Interviewer: The target is an ASCH domain-containing protein from Alphaproteobacteria: MTDPVSSPPSGWESFDRFSFGDSPALADELLGLVIRGIKTGTCWAACDGQQTHIGKLSVVCDGRDQPRVITRTVALEKRRYCDVDEVFAAKEGEGDRSLAYWRGEHERYFRRLNQFSETMELWCEEFAVVFVFPHTH

The starting nanobody, numbered sequentially along its chain, is: EVQLVESGGGLVQPGGSLRLSCVGSGRLRSNFVMGWYRQAPGQEPEFLARITGLGITNYADSVKGRFTISRDLAKSTVYLQMDYLKPEDTAVYYCNAHGGRSSGDAWGQGTQVTVSS

In silico complex, binder last:
């Protein structure tokens, strides 16, 4: 006897969709971290706008744009770049999960966008996986 | 990958107008933040304008009132309308897309704008 696969939340086809990262390979890598529970956070420059709210359901896609998980935003707050701590950095799940790695990667990213300052504000999101799509062939 | 291709650059007289286009393809999503930047030789890149997936715009003070960003989601295209051009607007203009929440970004190869009599 096998456990049935649960159904995705009703209406999921109309949820906002996104992928992590800027390439198919990185999208697959970061999605893997999400599925394994290692990545439970993400952040972006506050000047780009609030892009979620607590309770919002979103579809996360793989590097081939196929829906793979549904997440719920469980926390959202503004923090300055300089105020991000090792706890949140670990939730982003990237690299060795250290604050030092987080700061190096995010400074490089924000400088590339001409957004960086030590006091720039970030939206810092934490999310939970609420559904994993079954793998199809 | 997201791929961005700018067009519409060229030579224009002071006081003239140009409209730049940036056509996106690949993994570009409608909720990406799209933007325009420019870089003159020997200078750091300068942010000009951005537009969110919901259509909210933001402009650098140096171009506010003269430049207008817009997008056509159906064509995956973002535009920069540049009016009242000045010689100091001479630069290579780059389109950018970034996911914000998704933390990825992509850049076009740029299009040259030269404002000269």
């Amino acid at each position: 006897m096998t456990d049935p696969v649960s159904s995705p939340p009703s209406g999921w086809e109309s949820f906002d969709r996104f992928s992590f990262g800027d390439s198919p390979a990185l999208a697959d890598e970061l999605l893997g971290l999400v599925i394994r529970g290692i990545k439970t956070g993400t952040c972006w420059a506050a000047c780009d706008g609030q892009q979620t709210h607590i309770g919002k359901l979103s579809v996360v896609c793989d590097g081939r744009d196929q829906p793979r998980v549904i997440t719920r935003t469980v926390a959202l707050e503004k923090r300055r770049y300089c105020d991000v701590d090792e706890v949140f950095a670990a939730k982003e799940g990237e690299g060795d999960r250290s604050l030092a790695y987080w700061r190096g990667e995010h400074e490089r990213y924000f400088r590339r966008l001409n957004q960086f300052s030590e006091t720039m504000e970030l939206w810092c999101e934490e999310f939970a996986v609420v559904f994993v799509f079954p793998h199809t062939h | 990958e997201v791929q961005l291709v700018e067009s519409g650059g060229g030579l224009v007289q002071p006081g003239g107008s140009l409209r730049l286009s940036c056509v996106g393809s690949g993994r570009l999503r409608s909720n990406f933040v799209m933007g325009w930047y420019r870089q003159a030789p020997g200078q750091e890149p300068e942010f000009l304008a951005r537009i969110t997936g919901l259509g909210i715009t933001n402009y650098a003070d140096s171009v506010k009132g003269r430049f207008t960003i817009s997008r056509d989601l159906a064509k995956s295209t973002v535009y920069l309308q540049m009016d009242y051009l000045k010689p100091e607007d001479t630069a290579v203009y780059y389109c950018n897309a970034h996911g914000g929440r998704s933390s990825g970004d992509a850049w076009g190869q740029g299009t040259q704008v030269t404002v000269s009599s």

Designer: Every structure and binding outcome here is computed, not measured.

Interviewer: Would G104N/D105Y be a gain or a loss for binding?

Designer: Neither, by prediction, so the start remains our reference. In CDR3, Y105 trades a salt bridge with target R112 for a hydrogen bond and packing, and removes a negative charge near target D22. N104 loses a backbone hydrogen bond to target Y109. These effects may cancel.

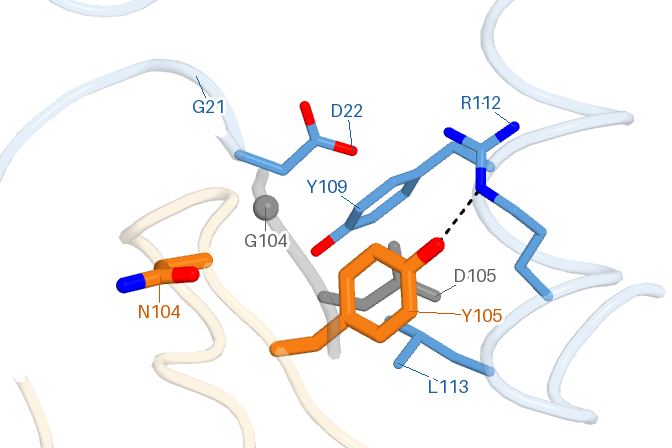
G104N/D105Y near target D22, Y109 and R112, with old side chains gray, new ones orange and target residues blue. Only one of the repeated predictions is pictured each time, with dashes for its possible hydrogen bonds; the text counts only contacts that most of the models share.

Interviewer: If we swap in N96Y/D105S, does the binder hold on any differently?

Designer: Yes, its predicted hold weakens. S105 gives up the salt bridge to target R112 and most packing against Y109 and L113, while Y96 loses a glancing contact with L113. Unlike tyrosine, serine may be too small to compensate.

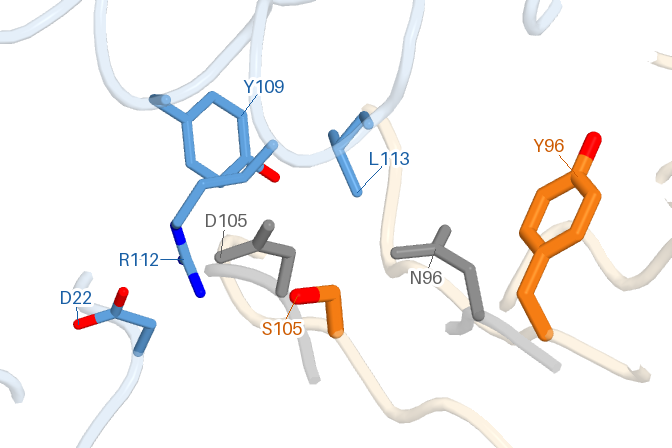
N96Y/D105S near target Y109, R112 and L113.

Interviewer: After H98Y/G100P, how well does it bind?

Designer: Better, the prediction says, and this candidate becomes the reference. In CDR3, Y98 keeps histidine's contacts with target D48 and L113 and adds a hydrogen bond to Q115. P100 rests against target W44, D48 and Q51, which glycine only grazes. Tyrosine's reach and proline's rigid ring could both help.

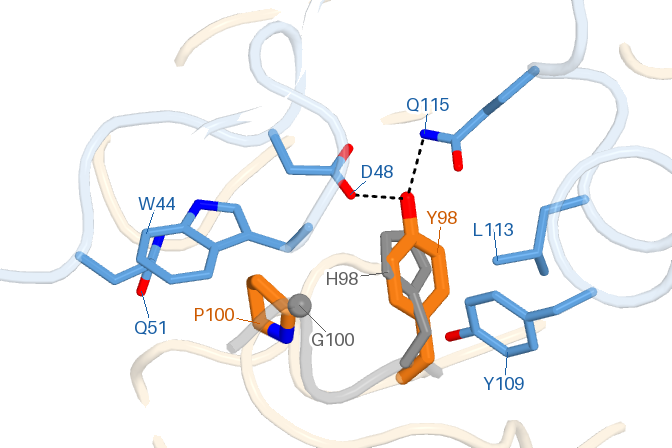
H98Y/G100P with target W44, D48, Q51 and Q115.

Interviewer: Would R29E/P100W be a gain or a loss?

Designer: A predicted loss. In CDR1, E29 reverses the charge that pairs with target D65, losing that salt bridge. W100 meets target D16 and Q51 but leaves W44 and D48, perhaps because it cannot fit where proline sits.

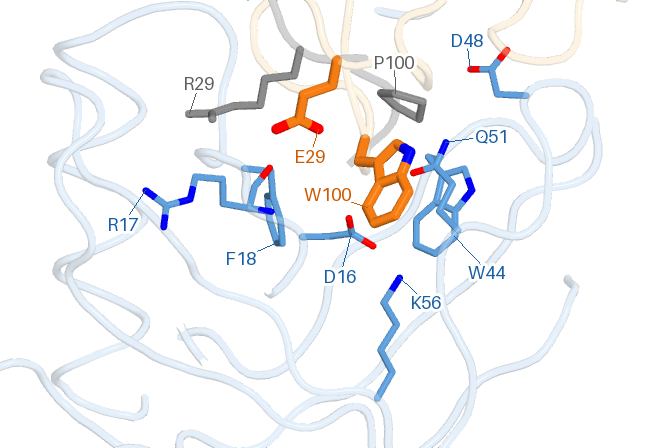
R29E/P100W with target D16, W44, D48 and Q51.

Interviewer: Does swapping in R27G/D105T alter its hold?

Designer: Not really, as modelled, so the reference stays. G27 in CDR1 loses arginine's links to target S19 and D65, and T105 loses the salt bridge to target R112. Less repulsion from target D22 might compensate, though serine offers that too, so the contacts leave this partly unexplained.

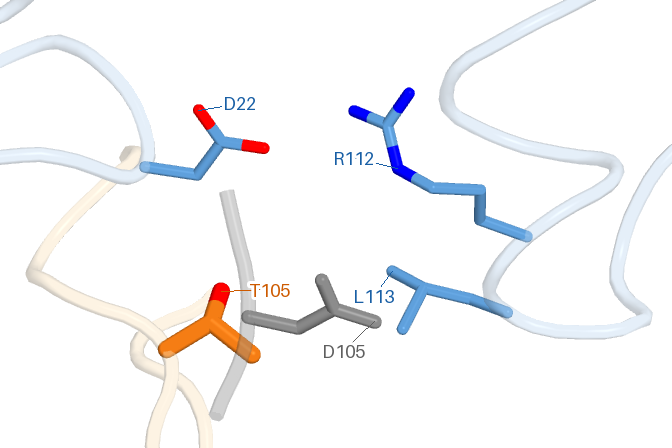
D105T beside target D22, R112 and L113.

Interviewer: How well does it bind after G99R/G104A?

Designer: About as well as before, by prediction, and neither change is kept. R99 gains packing against target F18, while A104 only brushes the surface. Binder R29 loses its contacts with target F18 and D65, possibly offsetting the gain.

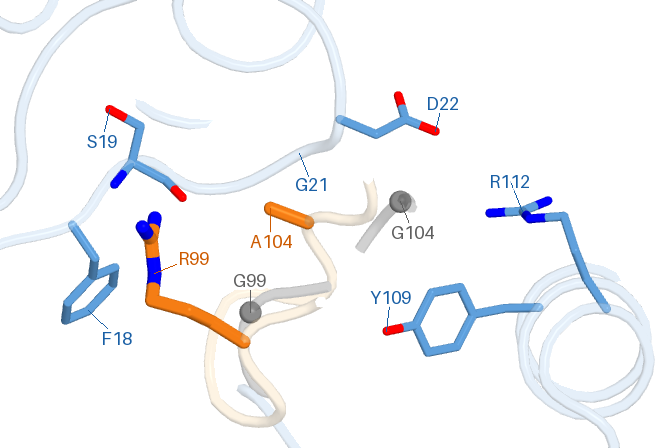
G99R/G104A near target F18, G21 and Y109.

Interviewer: Is Y98W/R101K a gain or a loss?

Designer: A large predicted loss. W98 still hydrogen-bonds to target D48, but no longer to Q115. K101 keeps the salt bridge to target E125 but loses the hydrogen bond to S58. Aromaticity and charge alone seem insufficient, though either change could be responsible.

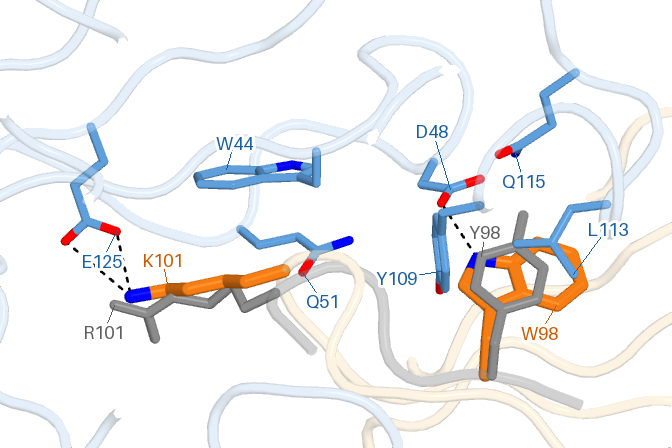
Y98W/R101K with target D48, Q115 and E125.

Interviewer: With R101Q/S102Y swapped in, does it hold differently?

Designer: Yes, it is expected to lose hold. Neutral Q101 lies against target T42 and W44, without arginine's links to E125 and S58. Y102 finds new contacts with target C43, E94, H106 and Y109, apparently too little in return.

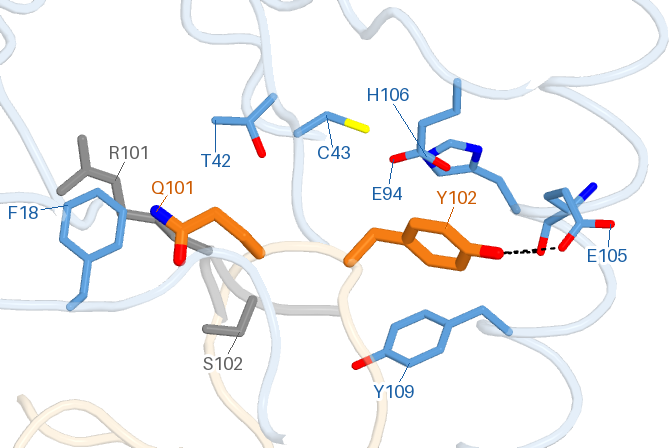
R101Q/S102Y among target T42, C43, E94 and H106.

Interviewer: After Y98M/D105F, how well does it bind?

Designer: Far less well, according to the prediction. M98 touches target D48 but lacks tyrosine's hydrogen bonds to D48 and Q115. F105 sits against target D22, without the salt bridge to R112. Both positions stop packing against target L113, which may loosen that whole patch.

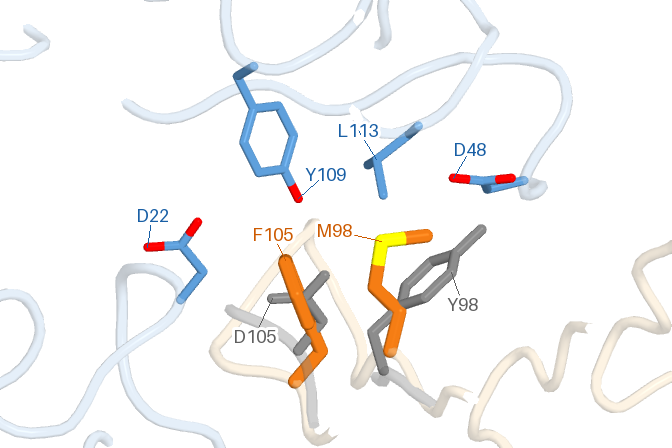
Y98M/D105F near target D22, D48 and L113, with the old binder laid onto the new pose.

Interviewer: Would S103G/G104Y be a gain or a loss?

Designer: Neither is predicted, so the reference stands. G103 makes only light contact, like the serine it replaces. Y104 packs against target D22 and forms a backbone hydrogen bond with G21, perhaps balanced by binder R29 losing target F18 and D65.

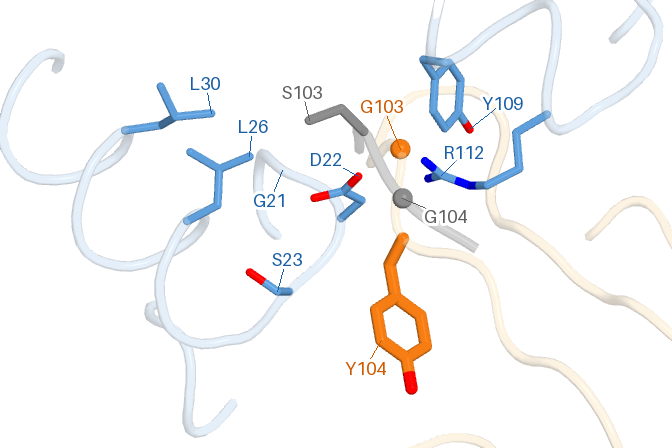
S103G/G104Y beside target G21, D22 and Y109.

Interviewer: If we swap in N31Q/R50I, is the hold any different?

Designer: Yes, the modelled hold is weaker. The longer Q31 in CDR1 loses a hydrogen bond to target Q51. In CDR2, I50 loses arginine's hydrogen bond to the target's L113 backbone and its packing against Q115, plausibly because isoleucine is short and nonpolar.

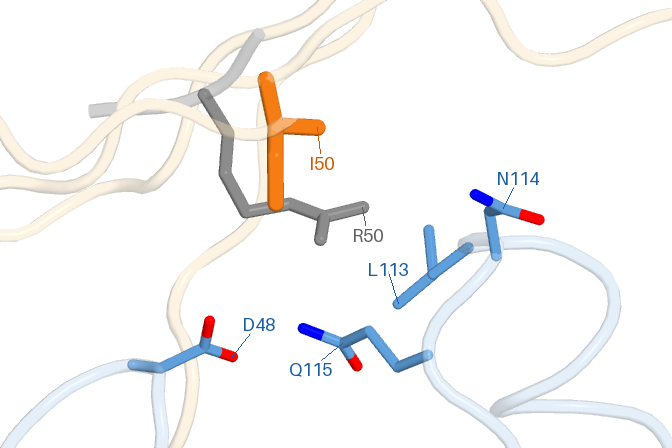
R50I with target D48, L113 and Q115.

Interviewer: How does it bind after P100F/G104Y?

Designer: Less well, by prediction. F100 touches target W44, D48 and Q51 just as proline does, and Y104 adds packing against target G21 and D22, so the contacts don't explain it. Losing proline's backbone constraint is one possibility.

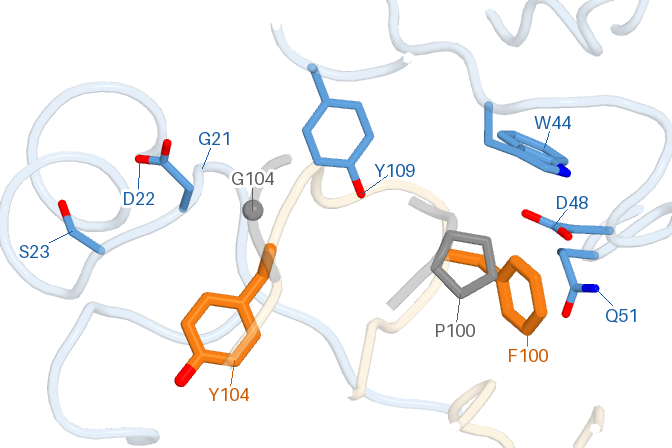
P100F/G104Y with target G21, D22, W44 and Q51.

Interviewer: Would N58K/S103G be a gain or a loss?

Designer: A predicted gain, making this candidate the reference. Binder position 58, in CDR2, has no consistent target contact before or after, and G103 only grazes target Y109. The contacts offer no explanation. Glycine might ease the CDR3 turn, or lysine might suit the target's acidic character, but neither change appears alone.

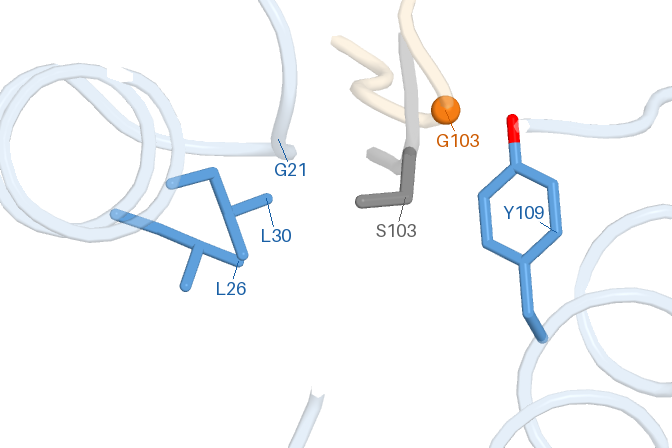
S103G near target G21, L26, L30 and Y109.

Interviewer: Does it hold any differently with P100I/R101S?

Designer: Yes, far more weakly in the prediction. The binder has no reliable placement, so new contacts can't be read. The changes remove proline's ring and an arginine that packs against target F18 and W44 while bonding to S58 and E125, probably an anchor that serine cannot replace.

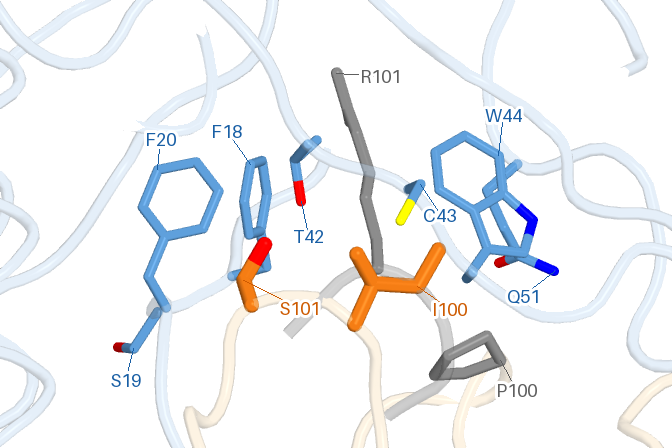
P100I/R101S laid onto the earlier design's pose, near target F18, W44 and Q51.

Interviewer: After Y98P/R101L, how well does it bind?

Designer: Predicted binding is far worse, again without a trustworthy pose. Proline lacks the hydroxyl that Y98 offers near target D48 and Q115, and leucine cannot form a salt bridge with target E125. Stripping polar groups from both positions may be the cause.

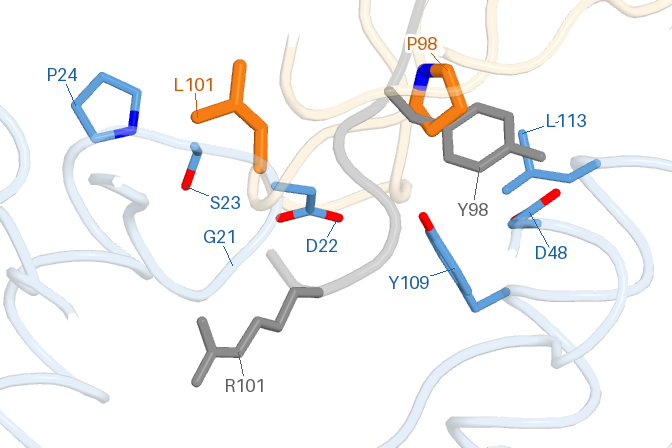
Y98P/R101L laid onto the earlier design's pose, near target D48, Y109 and L113.

Interviewer: Which candidate is best overall?

Designer: The one carrying N58K/H98Y/G100P/S103G, predicted to bind far better than the start, with a confidently modelled interface: EVQLVESGGGLVQPGGSLRLSCVGSGRLRSNFVMGWYRQAPGQEPEFLARITGLGITKYADSVKGRFTISRDLAKSTVYLQMDYLKPEDTAVYYCNAYGPRSGGDAWGQGTQVTVSS

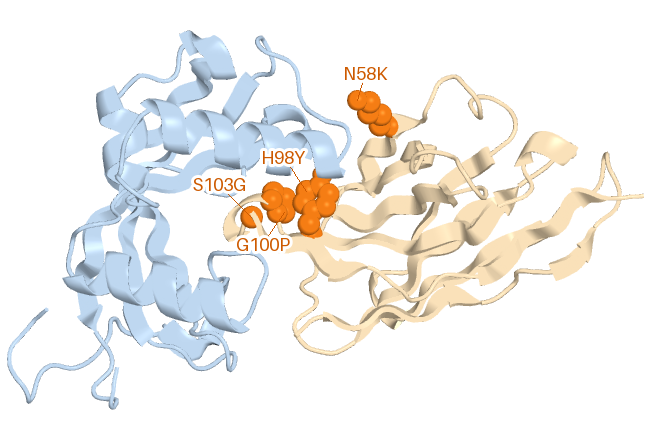
The final complex, with the target pale blue, the binder pale orange and side chains that differ from the start as orange spheres.

Interviewer: What does this target want from a binder?

Designer: The predictions favor a CDR3 built around Y98, P100 and R101: an aromatic hydrogen-bonder for target D48, L113 and Q115, a compact ring against target W44 and Q51, and a long, positive side chain reaching target S58 and E125. Every candidate replacing one of these fares worse, although paired changes blur individual blame.

They also favor keeping binder N31 and R50 for hydrogen bonds to target Q51 and the L113 backbone, and including K58 and G103 together. Binder positions 27, 99 and 104 appear more forgiving, and 105 accepts tyrosine or threonine in the pairings seen. The predictions argue against bulky aromatics at 100, losing the hydroxyl at 98, and shortening or neutralizing R101.